# Designing an antibody against an HPr phosphocarrier protein

The target is an HPr family protein from Eubacteriales, a family known for relaying phosphoryl groups during bacterial sugar uptake.

Target sequence: MIEIQVKINSTEEALRIVKEADKLDNDVDFMNGRVMVDAKSVIGVLSSDFSKPCKIVLLAERSDPGVETFIQTIQDNILKMEDTKR

The binder is an antibody Fv with heavy and light variable domains.

Starting design: VH: EVQLVESGGGLVQPGGSLRLSCAASGFNLGYHAMHWVRQAPGKGLEWVAATRPLRGSTTYADSVKGRFTISADTSKNTAYLQMNSLRAEDTAVYYCARGRGQRSGAPSYWGQGTLVTVSS VL: DIQMTQSPSSLSASVGDRVTITCRASQSINNYLAWYQQKPGKAPKLLIYSASSLRSGVPSRFSGSRSGTDFTLTISSLQPEDFATYYCQQSYRGPTFGQGTKVEIK

This is the structural model for those sequences.
Amino acid sequence: MIEIQVKINSTEEALRIVKEADKLDNDVDFMNGRVMVDAKSVIGVLSSDFSKPCKIVLLAERSDPGVETFIQTIQDNILKMEDTKR
Amino acid sequence: EVQLVESGGGLVQPGGSLRLSCAASGFNLGYHAMHWVRQAPGKGLEWVAATRPLRGSTTYADSVKGRFTISADTSKNTAYLQMNSLRAEDTAVYYCARGRGQRSGAPSYWGQGTLVTVSS
Amino acid sequence: DIQMTQSPSSLSASVGDRVTITCRASQSINNYLAWYQQKPGKAPKLLIYSASSLRSGVPSRFSGSRSGTDFTLTISSLQPEDFATYYCQQSYRGPTFGQGTKVEIK
């Protein structure tokens, strides 16, 4: 399981994150404060307040297909990343 | 490589019970939505149930609510479908499938199915 | 329940033909629509997800489109291996499948 703290500065960045998350088969959650929504949901993510802390919870191993590409694609938005084995 | 293998199908009388198993290999079952989809002989596909194992959420088709229970054991990398109060219209090949995230995500990998026949 | 009305129920076509299959949702499902191919005795195979996104390894002759609640699967030039039954499936809320379209050799 991979937890990624992110900074989202625009609607365009949020939409890119949603689009890239939707390419994964793994479950991906988006946390905004205490609220958790599906990171693949445009409506769910865009309804969030990006001035609050944002975190992506990627239910995956680093070696799972597409995961490295996802991380690389959003790396400019990453503040901190933690890999927790489950 | 991703594999899903269903087992536990067979002949059962109306009103009976049966438990299907879906053994997953090549991926962590807890990281994916898992689905059961059935197909009656000569008929189309019907979605039955889904679970997100680590989130614990479950959803069911109206036709099976209250009779079927989907579950998963992540330590065994296996999903289950407990089928109770079986009816003739439940006769079908039952497929296990791995979803694409969201609670209702589209299944991308499928097993080869197990046949359940409900008949006197 | 969101109902998916798929048409036609069957069609006959020749190799090289352009084939079009339509699926209509009973309510808005955004782009949460998938297309599957199924051959006799085999499990379904995902072709298209999110209405128009082609799954990796699926030939480019397959395409999907959306106009409101109407969705279309197109095979631009039918090949011998494309004779199968095709299903649409919404994934917006409690997944439901269309009734299927059987594509047969003429």
């Amino acid at each position: 399981m991979i937890e990624i703290q992110v900074k989202i500065n625009s609607t365009e960045e949020a939409l890119r994150i949603v689009k890239e998350a939707d390419k994964l088969d793994n479950d991906v959650d988006f946390m905004n404060g205490r609220v958790m929504v599906d990171a693949k949901s445009v409506i769910g993510v865009l309804s969030s307040d990006f001035s609050k802390p944002c975190k992506i919870v990627l239910l995956a191993e680093r070696s799972d297909p597409g995961v490295e590409t996802f991380i690389q694609t959003i790396q400019d938005n990453i503040l901190k990343m933690e890999d927790t084995k489950r | 490589e991703v594999q899903l293998v269903e087992s536990g199908g067979g002949l059962v009388q109306p009103g009976g019970s049966l438990r299907l198993s879906c053994a997953a290999s090549g991926f962590n079952l807890g990281y994916h939505a898992m689905h059961w989809v059935r197909q009656a002989p000569g008929k189309g596909l019907e979605w039955v149930a889904a679970t997100r194992p680590l989130r614990g959420s479950t959803t069911y088709a109206d036709s099976v609510k209250g009779r079927f229970t989907i579950s998963a054991d992540t330590s065994k990398n296996t999903a289950y479908l407990q089928m109770n109060s079986l009816r003739a219209e439940d006769t079908a090949v039952y497929y296990c499938a791995r979803g694409r995230g969201q609670r209702s995500g589209a299944p991308s990998y499928w097993g080869q199915g197990t046949l359940v026949t409900v008949s006197s | 329940d969101i109902q998916m009305t798929q048409s036609p129920s069957s069609l006959s076509a020749s190799v090289g033909d352009r084939v079009t299959i339509t699926c209509r949702a009973s309510q808005s499902i955004n782009n949460y629509l998938a297309w599957y191919q199924q051959k006799p005795g085999k499990a379904p195979k995902l072709l298209i997800y999110s209405a128009s996104s082609l799954r990796s390894g699926v030939p480019s002759r397959f395409s999907g489109s959306r106009s409101g609640t109407d969705f279309t699967l197109t095979i631009s030039s039918l090949q011998p291996e494309d004779f199968a039954t095709y299903y649409c499936q919404q994934s917006y809320r409690g997944p439901t499948f269309g009734q299927g379209t059987k594509v047969e050799i003429k």

Numbering runs sequentially along each chain rather than following an antibody scheme. Binder residues are marked heavy or light, and all others belong to the target.

The site is largely acidic. In the starting design, heavy-chain arginines pair with Asp22, Asp25, Asp27 and Asp29, while heavy Tyr31 rests against Met1, Leu59, Ala60 and Glu61.

Every structure and outcome here is computed, and none is measured. Each variant is compared with the baseline, the best design up to that point.

## CDR-H1, CDR-H3 and CDR-L1

How would you characterise the effect of heavy N28Y on binding?

Prediction: strongly favourable, and this variant becomes the baseline. In CDR-H1, heavy Asn28 only grazes Arg86, whereas the tyrosine packs against it. An aromatic ring offers a broad face to arginine's flat, charged end, which plausibly outweighs the loss of a backbone hydrogen bond between heavy Gly101 and Asp25.

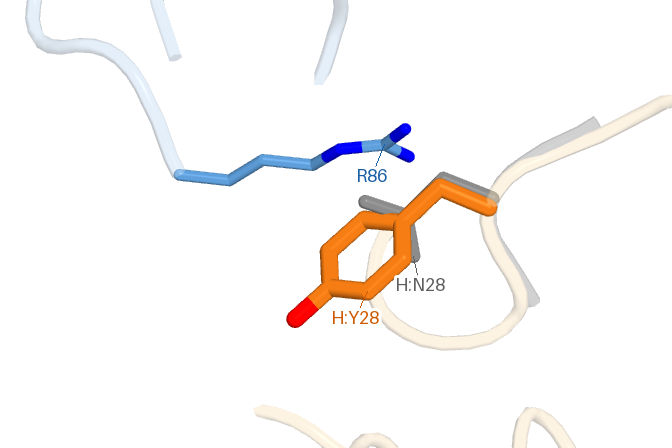
Heavy N28Y beside Arg86, with the old side chain in gray, the new one in orange and the target in blue. In every panel, a dashed line is a polar contact in that particular model; the discussion ignores those that don't recur across predictions.

Would heavy Q102G bind better or worse than the baseline?

Prediction: worse, so the glutamine stays. Both residues make only glancing contact with Asp27 and Asp38 from CDR-H3. Neighbouring heavy Gly101 gains hydrogen bonds, but heavy His32 stops packing on Asp25, heavy Arg52 loses its salt bridge to Asp29, and heavy Tyr31 loses a backbone bond to Asp27. A second consecutive glycine may loosen the loop and unsettle these contacts.

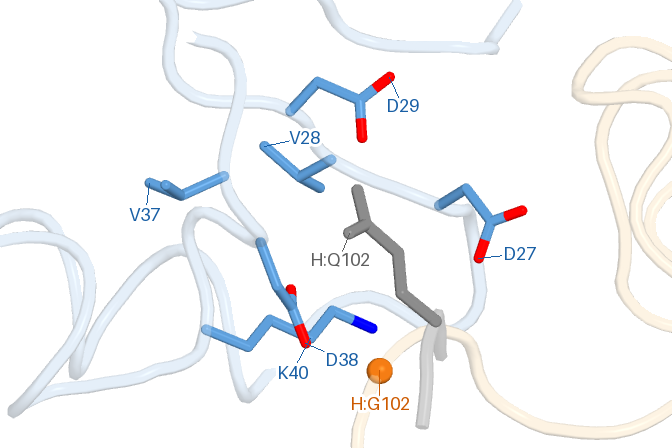
Heavy Q102G with Asp27, Asp29, Asp38 and Lys40.

Can you tell whether heavy Y31G + R103K damages the interface?

Prediction: yes, binding likely suffers badly, and the pair is discarded. Heavy Tyr31 packs against Met1, Leu59, Ala60 and Glu61 and hydrogen-bonds to the Met1 backbone and Glu61. Glycine keeps almost none of this, and the antibody docks differently. Heavy Arg103 has no stable contact in this baseline, and lysine only brushes Asp27. The missing ring is the likelier cause, though the mutations are not separated.

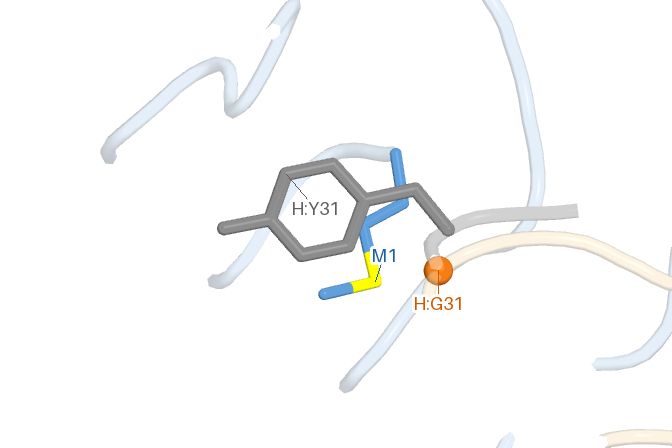
Heavy Y31G near Met1, with the old binder laid onto the new pose.

Does light Y32L improve binding, or is it a liability?

Prediction: it is a liability and is set aside. Light Tyr32, in CDR-L1, skims Lys40, Ser41 and Val42, and the shorter leucine makes no lasting contact. Heavy Gln102 gains packing on Lys40, yet even the ring's marginal contact seems worth having in this baseline.

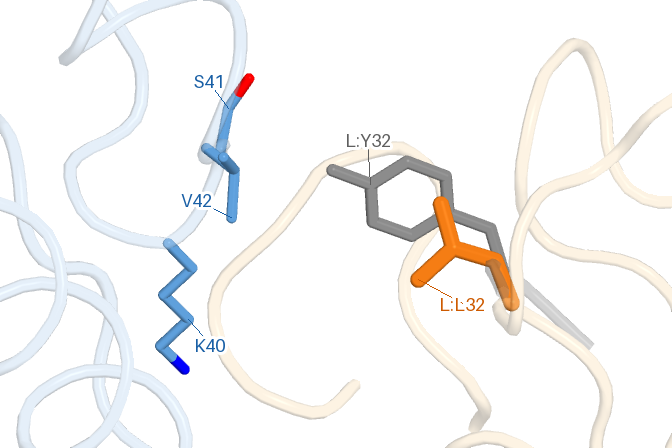
Light Y32L with Lys40, Ser41 and Val42.

## CDR-H2 and the neighbouring loops

Would you keep heavy R52F + light N30S or drop it?

Prediction: keep it; binding improves, and both mutations enter the baseline. In CDR-H2, heavy Arg52 forms salt bridges with Asp27 and Asp29, while phenylalanine packs on Asp27 and Leu59. Heavy Leu54 also settles against Leu59, and heavy Arg55 picks up a salt bridge to Asp27, although heavy Tyr31 lets go of Glu61. Light Ser30 gives up the asparagine's faint contact with Ile43. Better hydrophobic cover for Leu59 is a reasonable explanation, but neither mutation is tested alone.

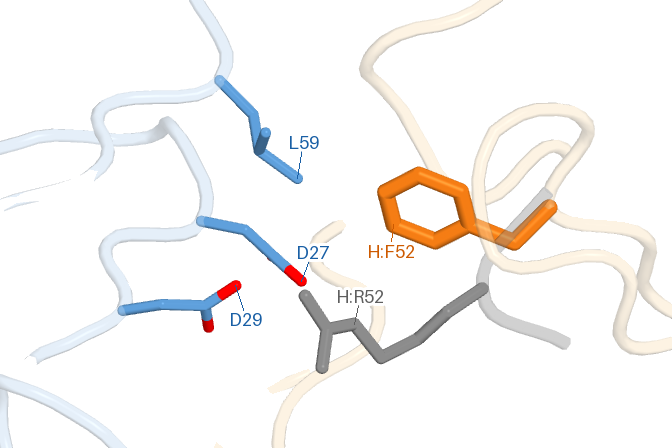
Heavy R52F with Asp27, Asp29 and Leu59.

How would binding shift if the binder took on heavy Y31H?

Prediction: it would likely weaken, so tyrosine remains. Histidine still packs on Leu59 and Ala60 and hydrogen-bonds to their backbone, but it loses both the packing and the hydrogen bond at Met1. New CDR-H3 contacts with Asp27 and Asp29 do not compensate. The position appears to need tyrosine's longer reach.

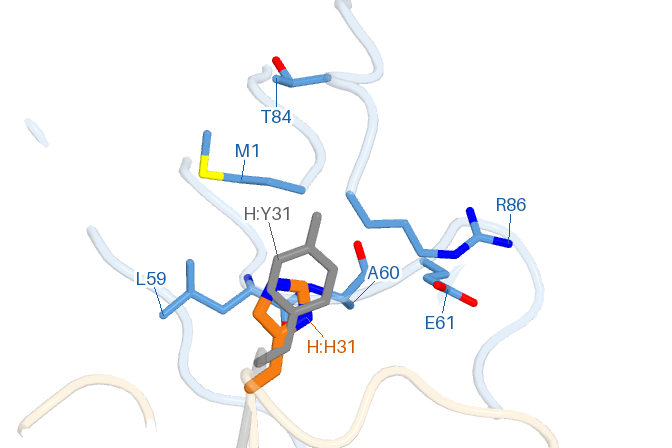
Heavy Y31H with Met1, Leu59, Ala60 and Glu61.

How would you describe the effect of heavy R55Y?

Prediction: neutral, and the baseline stands. Heavy Arg55 pairs with Asp27 and Asp29, whereas tyrosine has no persistent contact, and heavy Phe52 and Leu54 lose their packing too. In exchange, heavy Val2 meets Pro65, heavy Arg98 bonds to the Asp25 backbone, and the heavy Gln102 backbone bonds to Asp27. The gains and losses seem to cancel.

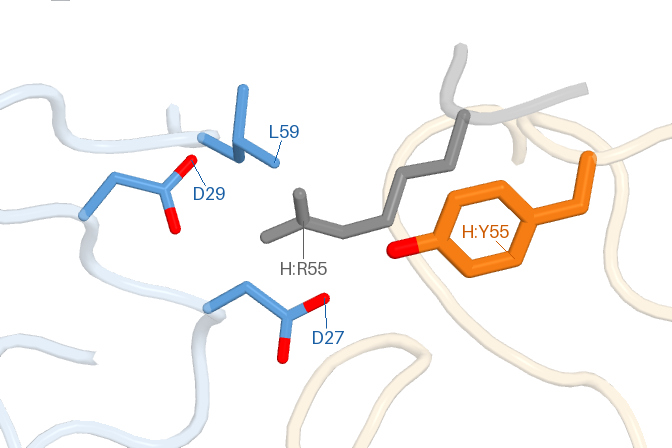
Heavy R55Y with Asp27, Asp29 and Leu59.

Would heavy R55Y + A106S bind better or worse than the baseline?

Prediction: neither; it is about the same and is not adopted. Heavy Tyr55 only brushes Asp27, and the same exchange of contacts recurs. Neither alanine nor serine at heavy position 106, in CDR-H3, engages the target, so the added hydroxyl seems to offer nothing.

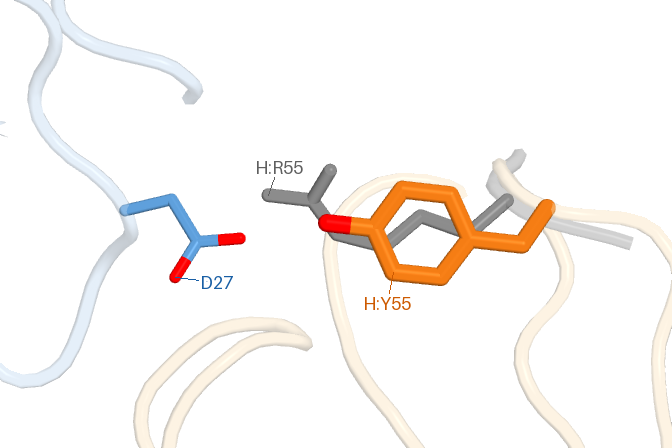
Heavy R55Y near Asp27, with the old binder laid onto the new pose.

## The light chain

Does light Y32L damage the interface of the present baseline?

Prediction: no, binding likely holds, though without a gain the mutation is left out. Light Tyr32 now has no stable target contact, and neither does leucine. A few polar contacts appear elsewhere, including a salt bridge from light Arg55 to Asp25. The earlier penalty probably depended on the ring touching the target, so a mutation's effect can change as the design changes.

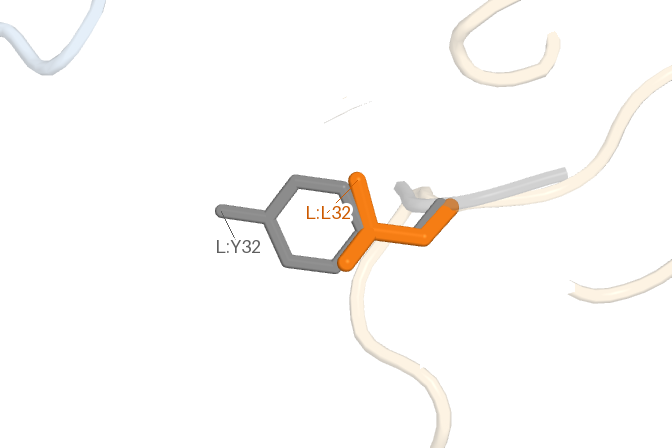
Light Y32L, with no target residue close enough to be drawn.

Is light Y49F an improvement or a liability?

Prediction: neither; it is neutral, and tyrosine stays. Both rings at this framework position sit just within reach of Asp22. The hydroxyl that distinguishes them apparently contributes little in this baseline.

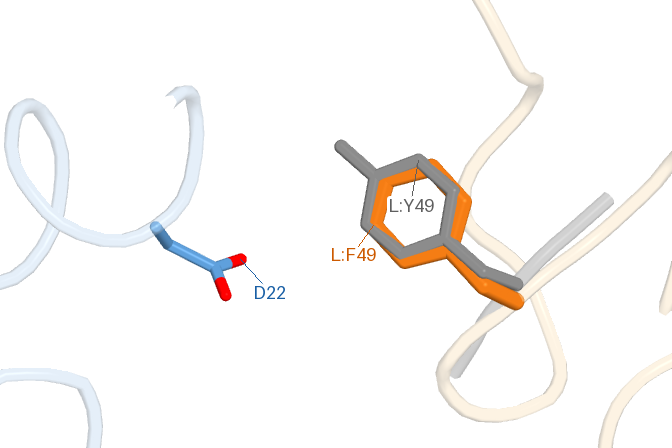
Light Y49F beside Asp22.

## Across the heavy-chain loops

Would you keep or drop heavy G101Y?

Prediction: drop it; binding suffers. Heavy Gly101 lies at the edge of Asp27. The tyrosine bonds to that residue through its backbone, but its ring finds no packing partner, and heavy Arg100 loses its salt bridge to Asp25. Glycine's small size or flexibility may let CDR-H3 position that arginine.

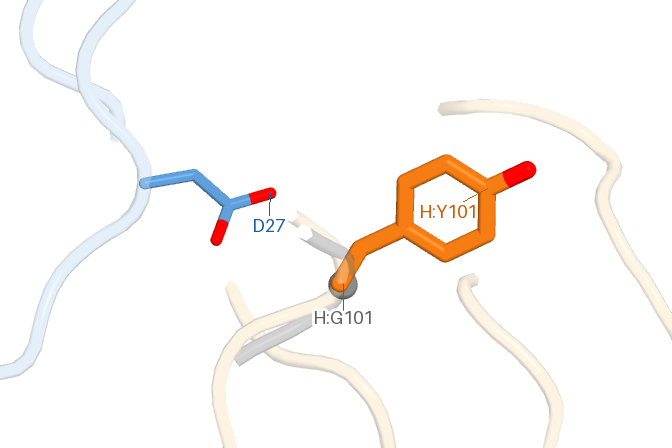
Heavy G101Y beside Asp27.

What would happen to binding with heavy F27L?

Prediction: it would likely weaken, so phenylalanine is retained. Heavy Phe27 hardly contacts Glu61, while leucine packs on Pro65. The pose shifts, CDR-H3 gains contacts, and heavy Phe52 and Leu54 lose their packing. Similar exchanges cost nothing with heavy R55Y, so the contacts alone do not explain this result. Phenylalanine here commonly supports the shape of CDR-H1, which leucine may do less well.

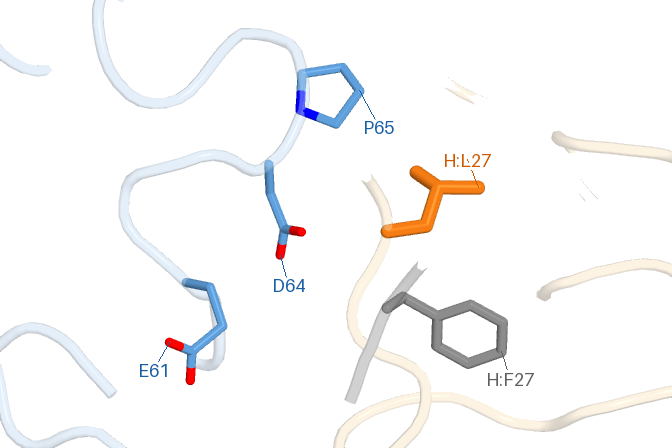
Heavy F27L with Glu61, Asp64 and Pro65.

How would you characterise the effect of heavy R55Y + P107V?

Prediction: favourable, and the pair joins the baseline. Heavy Tyr55 again gives up the arginine's salt bridges, with the familiar loss of CDR-H2 packing and gains at Pro65, Asp25 and Asp27. Neither proline nor valine at heavy position 107 holds a target contact. Since heavy R55Y alone is neutral, the valine appears to make the difference, at least alongside that tyrosine. The contacts do not show why, though removing proline may free the CDR-H3 backbone.

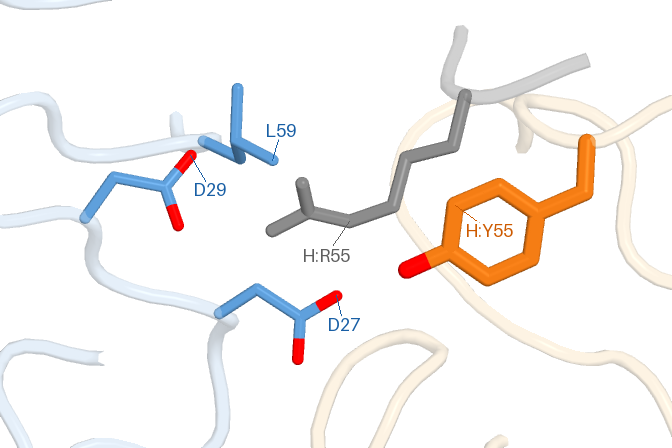
Heavy R55Y with Asp27, Asp29 and Leu59.

Would heavy Y28L + Y31G bind better or worse than the baseline?

Prediction: far worse, and both tyrosines stay. Heavy Tyr28 packs on Glu61 and Arg86, while heavy Tyr31 covers Met1, Leu59 and Ala60. With both replaced, no reliable binding pose emerges, so new contacts cannot be read. The blame cannot be divided, but the result fits the idea that these rings anchor CDR-H1.

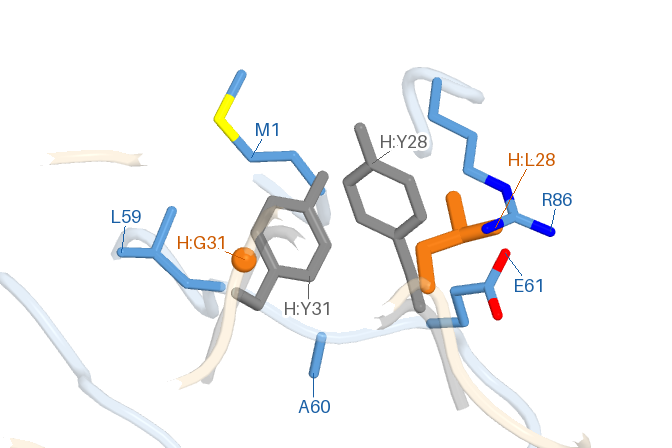
Heavy Y28L + Y31G laid onto the earlier design's pose, with Met1, Leu59, Ala60, Glu61 and Arg86.

Can you tell whether heavy R103N harms the interface?

Prediction: yes, binding likely suffers greatly, so arginine is kept. In this baseline, heavy Arg103 forms salt bridges with Asp29 and Asp38, bonds to the Val28 backbone, and engages Asp27. Asparagine retains only Asp38, through packing and a hydrogen bond. Short and uncharged, it presumably cannot span these acidic residues, and regained contacts at heavy Phe52, Leu54 and Arg100 do not make up for it.

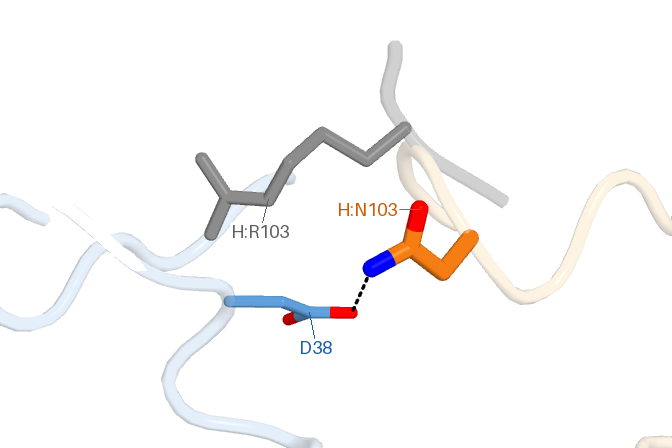
Heavy R103N near Asp38, with the old binder laid onto the new pose.

Does heavy Y28N + Q102S improve binding, or is it a liability?

Prediction: it is a liability and is not carried forward. Heavy Asn28 packs on Glu61 and hydrogen-bonds to it, but loses the tyrosine's contact with Arg86. Heavy Ser102 keeps the glutamine's backbone bond to Asp27. Losing the ring is the likelier cause, in line with the first variant, although serine may contribute.

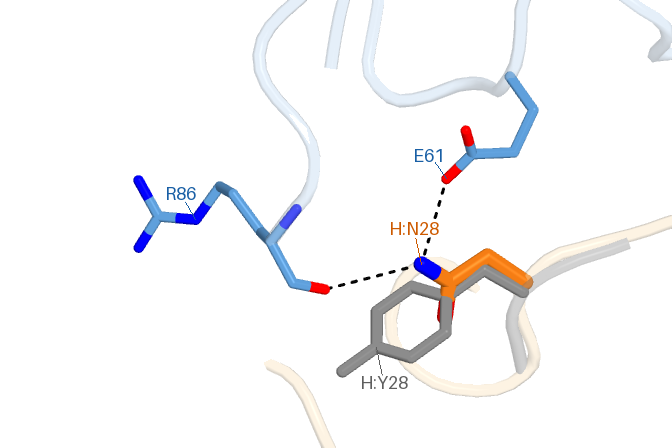
Heavy Y28N with Glu61 and Arg86.

## The whole interface

The best design carries heavy N28Y + R52F + R55Y + P107V and light N30S. It is predicted to bind far better than the starting design, with a confidently modelled interface.

Final design: VH: EVQLVESGGGLVQPGGSLRLSCAASGFYLGYHAMHWVRQAPGKGLEWVAATFPLYGSTTYADSVKGRFTISADTSKNTAYLQMNSLRAEDTAVYYCARGRGQRSGAVSYWGQGTLVTVSS VL: DIQMTQSPSSLSASVGDRVTITCRASQSISNYLAWYQQKPGKAPKLLIYSASSLRSGVPSRFSGSRSGTDFTLTISSLQPEDFATYYCQQSYRGPTFGQGTKVEIK

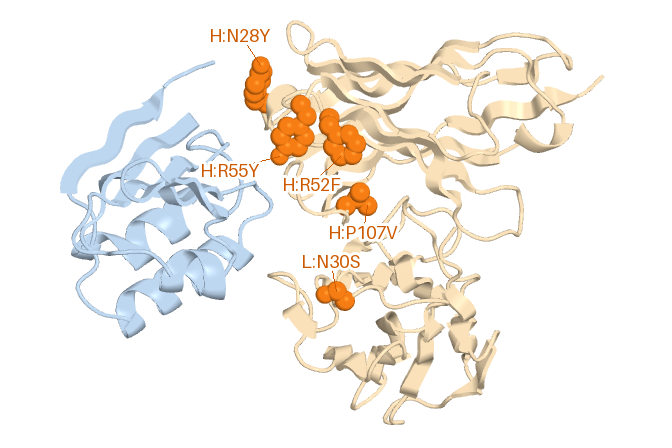
The final complex, with the target in pale blue, the binder in pale orange and the side chains that differ from the start as orange spheres.

The predictions favour two tyrosines in CDR-H1. Heavy Tyr28 supplies a broad ring against Glu61 and Arg86, and heavy Tyr31 covers Leu59 and Ala60 while reaching Met1.

For the acidic patch, they favour long, positive side chains in CDR-H3. Heavy Arg103 spans Asp29 and Asp38, while heavy Arg100 pairs with Asp25 and bonds to the Asp22 and Leu24 backbones, despite lying near the like charge of Lys40. Heavy Arg98 and light Arg55 also engage Asp25, and light Tyr49 bonds to Asp22. CDR-H2, by contrast, can do without its arginines.

Residues with little direct contact also appear to matter: the predictions favour heavy Phe27, Gly101 and Gln102, and heavy Val107 alongside heavy Tyr55. They argue against shrinking the CDR-H1 aromatics, placing a bulky ring at heavy position 101 or a glycine at heavy position 102, and replacing heavy Arg103 with a short, neutral side chain.